# Reading a nanobody interface on MraZ

A glutamate on a strand near the start of the chain placed a negative charge in a site otherwise rich in aromatic and aliphatic side chains. It belonged to our target, the bacterial transcriptional regulator MraZ.

Here was the target: MFLGEYHTKFTGQGRIILPKKFRFELSGGKELILSRGFEGCIWGFSIEKWKNEAEKQLEITATEEKARNLRRYLFSAAESVVLDDQGRFIISKLLLDYAQLKGEVVIVGAGDHFEIWDPLKWQKLISELMI

And here was the starting binder, a nanobody of 122 residues: QVQLVESGGGLVQAGGSLRLSCAASGFTFGILRMAWFRRAPGKEREFVAAISVDDGYKFYTDSVKGRFTISRDHAKNTVSLQMNSLRPEDTAVYYCAALAIATSRRGFIPYWGQGTRVTVSA

Numbering ran sequentially along each chain, not by an antibody scheme. Structures and outcomes alike came from computer prediction, with no assay behind them. Every substitution was made in the binder, and each variant was compared with the current lead, the best design up to that point.

## The CDR1 and CDR3 surfaces

Under L32S, predicted binding to the target was far worse. Leu32, in CDR1, had rested against the target's Gly4 and Glu5, and with serine there the complex could not be placed reliably. A small polar group probably could not replace leucine's nonpolar cover.

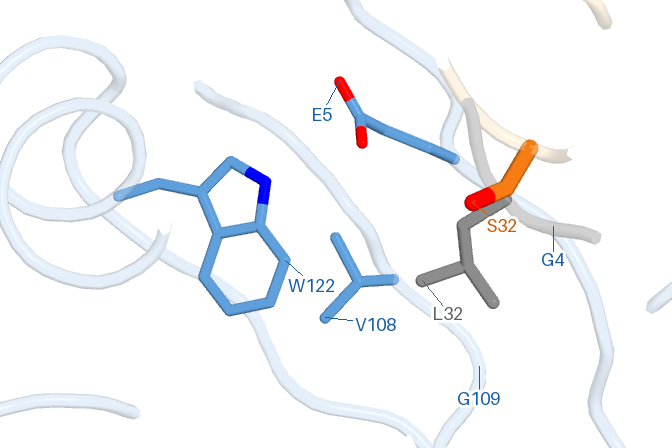
L32S beside target Gly4, Glu5, Val108 and Trp122, with the old side chain gray, the new one orange and target residues blue. Dashes in these pictures mark polar contacts in a single prediction; only those that persist from model to model count as bonds in the text.

For L99G, the computed binding outlook was strongly negative. Leu99, in CDR3, had leaned on Ile126 in a target helix, and the variant gave no dependable arrangement. Glycine removed the side chain altogether and may also have loosened the loop.

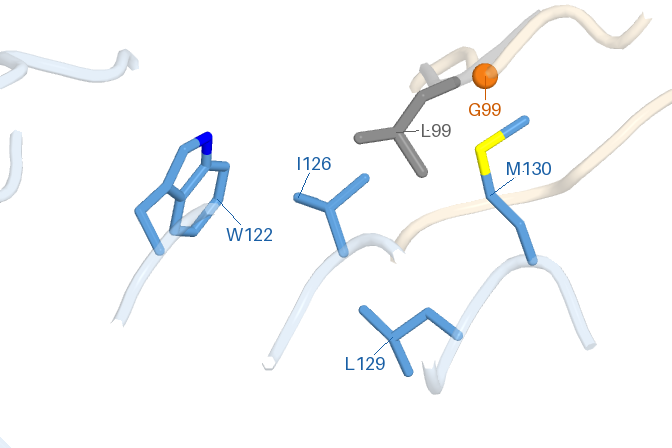
L99G with target Trp122, Ile126, Leu129 and Met130.

Modelled binding strength for R33Y seemed far lower than for the current lead. Arg33, in CDR1, had made a salt bridge to target Glu5, a hydrogen bond to Gln123 and a contact with Ile126. The variant's position was uncertain, but tyrosine had no positive charge to offer the glutamate.

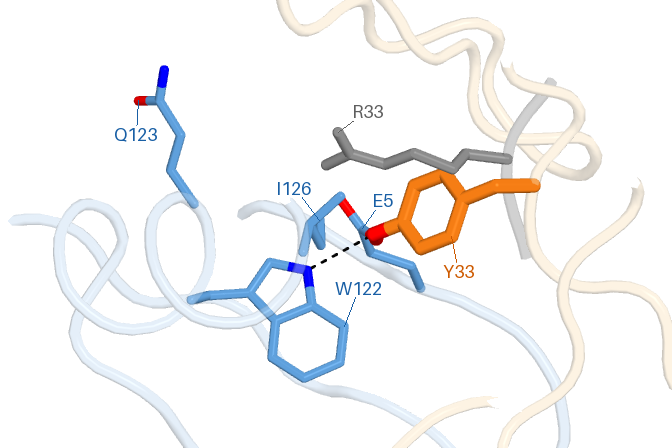
R33Y with target Glu5, Gln123 and Ile126.

In the complex, F108I was predicted to be a sharply affinity-reducing change. Phe108, in CDR3, had lain against target Ala110 and Trp122. No trustworthy geometry emerged for isoleucine, whose branched shape was presumably a poor stand-in for a flat ring beside tryptophan.

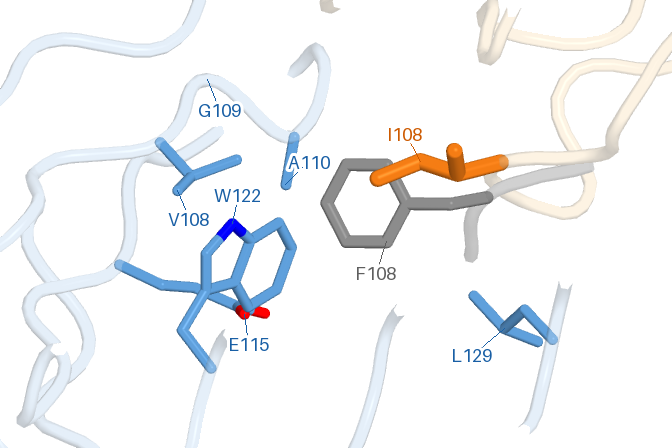
F108I with target Val108, Ala110 and Trp122.

## CDR2 at the target's first strand

Taken alone, S52T was expected to bind more tightly than the current lead. Ser52 had touched target Glu5 and hydrogen-bonded to it, whereas threonine kept only the packing. Elsewhere, the binder's framework Arg45 gained a hydrogen bond to the backbone of target Ile131, and binder Asp55 lost its bond to the target's His7 side chain. The added methyl may have improved the fit, though these contacts offered no clear explanation. This variant became the current lead.

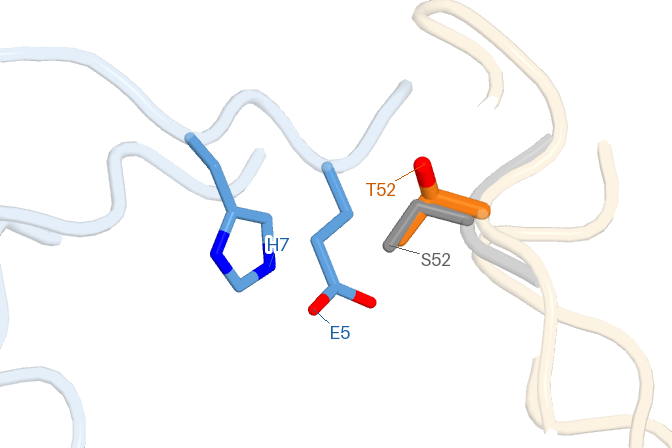
S52T with target Glu5 and His7.

## CDR3 along the last helix, and its neighbours

Once L99F was in place, the binder was predicted to hold the target much more loosely. Leucine's contact with target Ile126 gave way to a complex too uncertain to read. Since glycine had also fared badly, the position seemed to need a particular size and shape.

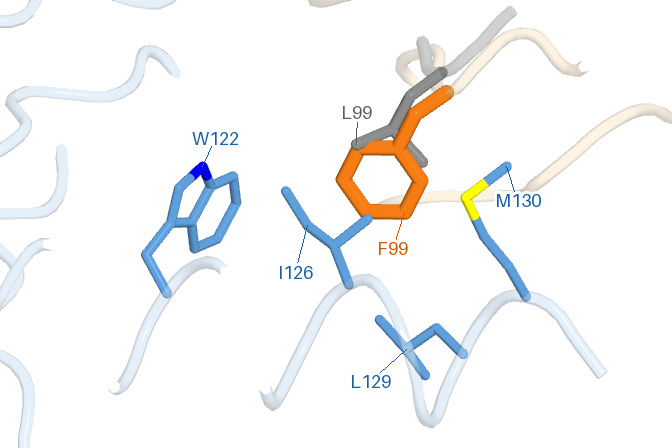
L99F with target Trp122, Ile126, Leu129 and Met130.

Under F108D, computed binding was far worse. In the current lead, Phe108 touched target Ala110, Glu115 and Trp122, while the aspartate variant found no convincing placement. It likely paid both for losing the ring and for bringing a negative charge toward Glu115.

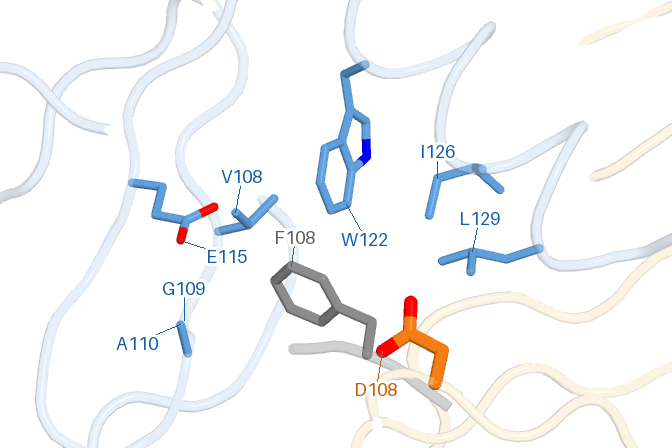
F108D with target Ala110, Glu115 and Trp122.

For D54G+T103V+F108Y, the predicted binding outlook was positive. In CDR2, Asp54 had contacted target Tyr6 and formed a salt bridge with Lys21, whereas glycine only grazed Gly4, Glu5 and Tyr6. In CDR3, Thr103 had lacked a steady partner, and valine just brushed target Met1. The binder's Tyr108 kept target Glu115 and Trp122, exchanged Ala110 for Val108 and Leu125, and added a hydrogen bond to Glu115.

Meanwhile, binder Leu32, Ile101 and Arg106 lost contact with target Glu5, Leu3 and Trp43, respectively. Keeping a ring while offering the glutamate a hydroxyl made chemical sense, but no variant separated the three substitutions, so none could take the credit. All three were carried forward.

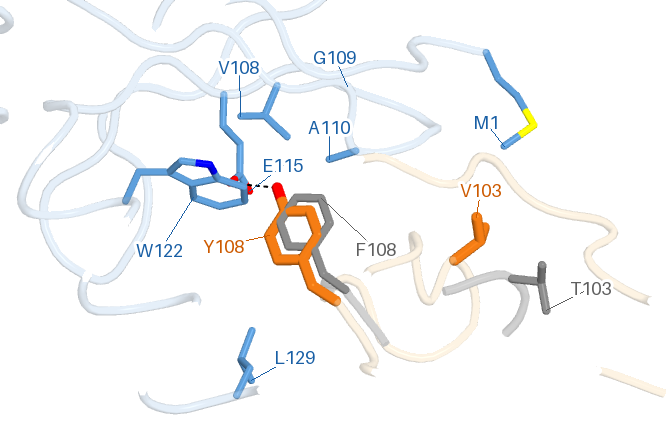
F108Y and T103V with target Met1, Val108, Glu115 and Trp122.

## Around the target's Glu5, Tyr6 and His7

Predicted binding strength for R33N fell far below that of the current lead. Asparagine still hydrogen-bonded to target Glu5, but the salt bridge and the Ile126 contact were gone, and binder Tyr108 lost its packing against target Glu115. A short, neutral partner apparently could not match arginine's charge and reach.

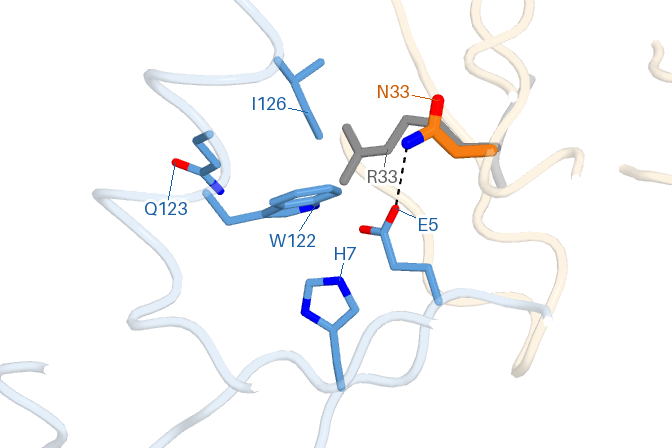
R33N with target Glu5, Gln123 and Ile126.

In the modelled complex, T52N was a strongly affinity-reducing change. Asparagine sat against target Glu5 as threonine had, while binder Tyr108 shifted its packing from target Glu115 to Leu129. Such modest differences did not explain so large a drop.

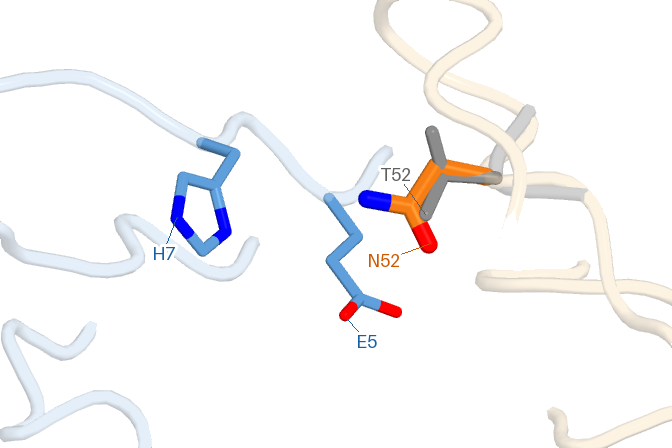
T52N with target Glu5 and His7.

Taken as a set, D55I+A97D+I101A was expected to bind far less tightly than the current lead. Asp55, in CDR2, had touched target Tyr6 and hydrogen-bonded to the backbone of His7. In CDR3, Ala97 had skimmed target Met130, and Ile101 had covered Gly109 and Ala110. The variant could not be positioned with confidence. A lost hydrogen bond, a charge beside methionine or a smaller nonpolar surface could each have contributed.

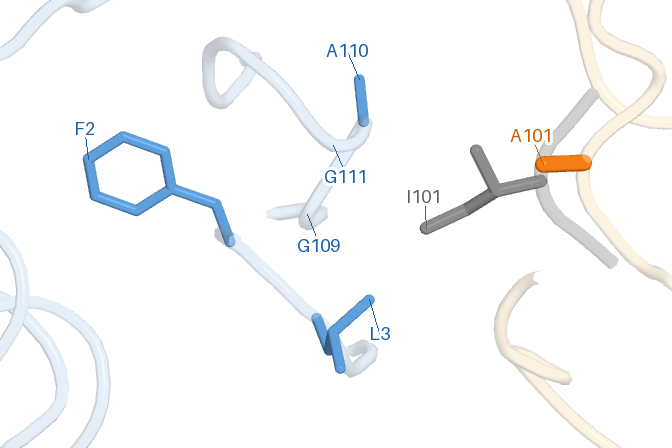
I101A, laid onto the earlier design's pose, with target Leu3, Gly109 and Ala110.

Once D55F was introduced, the binder was computed to bind more loosely. Phenylalanine stayed against target Tyr6 but lost the hydrogen bond to the His7 backbone. Binder Phe29 and Leu99 gained contacts with target Leu3 and Leu129, respectively, and binder Gly54 formed a backbone-to-backbone hydrogen bond with target Glu5. Those gains apparently did not repay the loss of aspartate's polar contact.

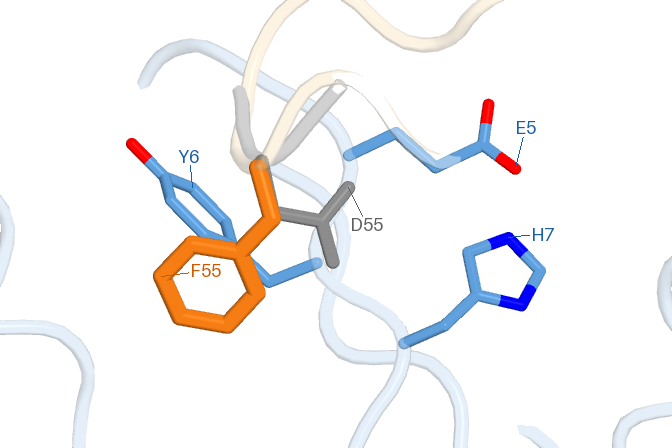
D55F with target Glu5, Tyr6 and His7.

## The acidic residues facing CDR3

Under Y108D, predicted binding was far worse. Tyrosine had nestled among target Val108, Glu115, Trp122 and Leu125, with a hydrogen bond to Glu115. Aspartate again left no reliable structure, consistent with a need for an aromatic ring and with repulsion between acids.

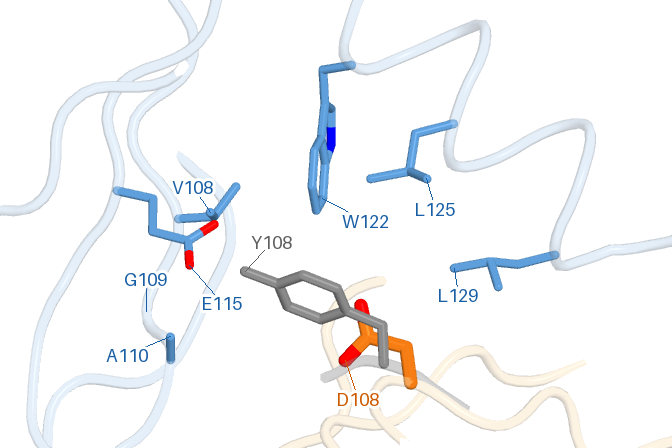
Y108D with target Val108, Glu115, Trp122 and Leu125.

For G54K+R106Y+P110L, the modelled binding outlook was strongly negative. Lys54 pressed on target Gly4 and Tyr6, which glycine had hardly reached. In CDR3, Leu110 kept proline's contacts with target Leu129 and Met130. Arg106 had formed salt bridges with target Glu53 and Asp112, despite lying near the positive Lys56, and tyrosine replaced them with hydrogen bonds while resting on Asp112.

Elsewhere, binder Arg33 gained a hydrogen bond to target Gln123, binder Arg45 gained one to the target's Met130 backbone, and binder Leu32 left target Trp122. Losing the salt bridges was a plausible cause, though R106Y was never tested alone.

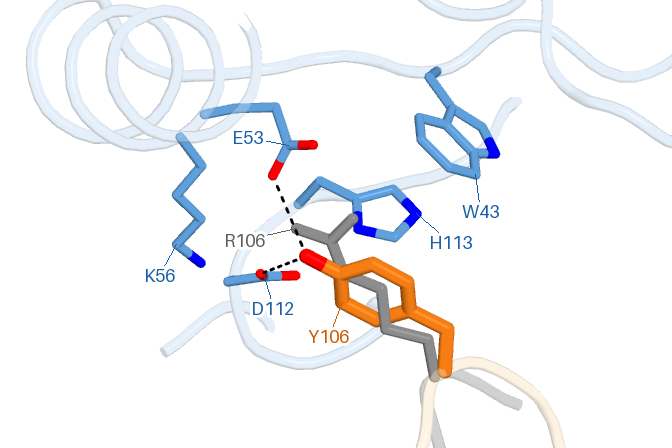
R106Y with target Trp43, Glu53, Lys56, Asp112 and His113.

## From the target's His7 across to Ile126

Computed binding strength for Y57K seemed higher than for the current lead. In CDR2, lysine lay against target His7, just as tyrosine had. The new contacts appeared elsewhere, with binder Leu99 reaching target Leu129 and Met130, and binder Arg106 regaining target Trp43. The local contact did not explain the gain, which may have reflected a small reseating of the binder. This variant became the current lead.

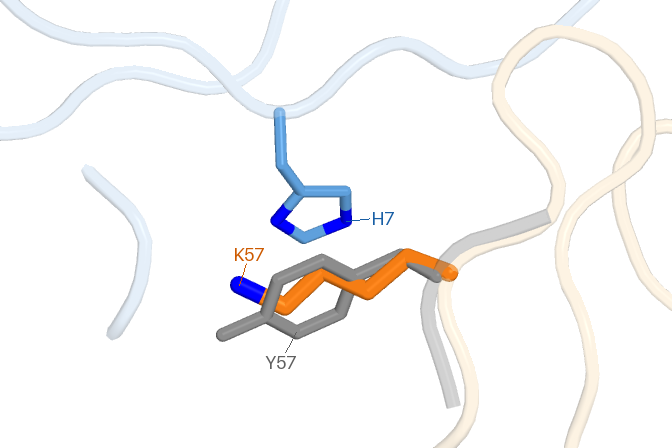
Y57K with target His7.

For the bound nanobody, R33L was predicted to reduce affinity greatly. Arginine had linked target Glu5 and Ile126, and the leucine variant settled into no credible arrangement. Leucine might have suited the isoleucine, but it could not pair with the glutamate.

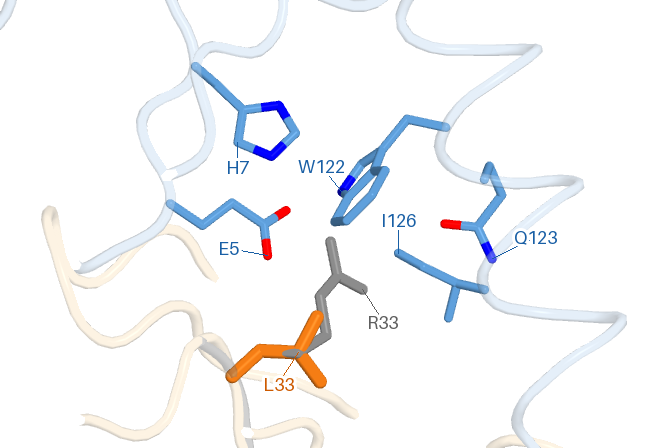
R33L, laid onto the earlier design's pose, with target Glu5, Trp122 and Ile126.

Taken alone, R33F was expected to bind far less tightly than the current lead. Phenylalanine kept the contact with target Ile126 and added Met130, but gave up the salt bridge to Glu5. Every replacement tried here had removed the positive charge, which suggested that neither extra packing nor a neutral hydrogen bond could make up for it.

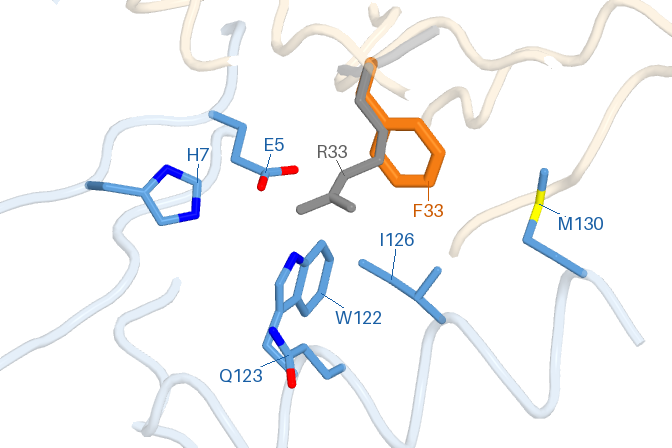
R33F with target Glu5, Ile126 and Met130.

## The whole interface

The best design carried S52T+D54G+Y57K+T103V+F108Y. It was predicted to bind far better than the starting nanobody, and its interface was modelled with confidence.

Its sequence was: QVQLVESGGGLVQAGGSLRLSCAASGFTFGILRMAWFRRAPGKEREFVAAITVGDGKKFYTDSVKGRFTISRDHAKNTVSLQMNSLRPEDTAVYYCAALAIAVSRRGYIPYWGQGTRVTVSA

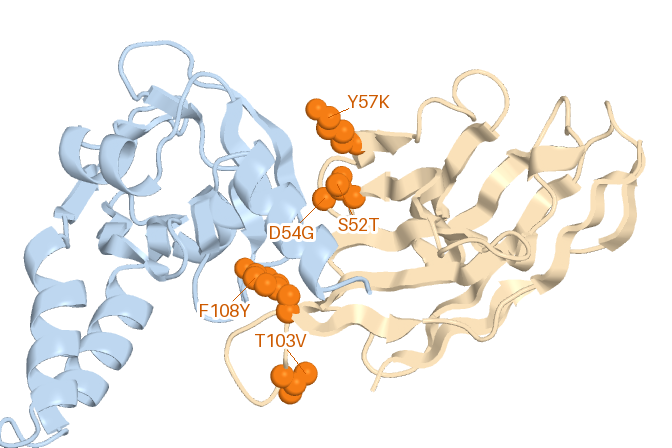
The whole final complex, with the target pale blue, the binder pale orange and side chains that differ from the start as orange spheres.

So what did MraZ want from a binder? Most clearly, the predictions favored arginine at binder position 33, pairing with target Glu5 while reaching Ile126. They favored leucine at 32, against target Gly4, Val108 and Trp122, and leucine at 99, against Trp122, Ile126, Leu129 and Met130. At binder position 108 they favored an aromatic ring, and the best design used tyrosine, hydrogen-bonded to target Glu115.

Along the target's first strand, they favored binder Thr52 beside Glu5, Asp55 bonding to the His7 backbone, and Lys57 against His7. Support for binder Gly54, Ile101, Val103 and Arg106, the last paired with target Glu53 and Asp112, came only from combined substitutions and was less certain.

The changes to avoid, by these predictions, were removing the charge at binder position 33, putting a small polar residue at 32, going much smaller or bulkier at 99, and replacing the ring at 108 with a branched or acidic side chain. In CDR2, they argued against asparagine at 52 and against trading the hydrogen bond at 55 for nonpolar bulk.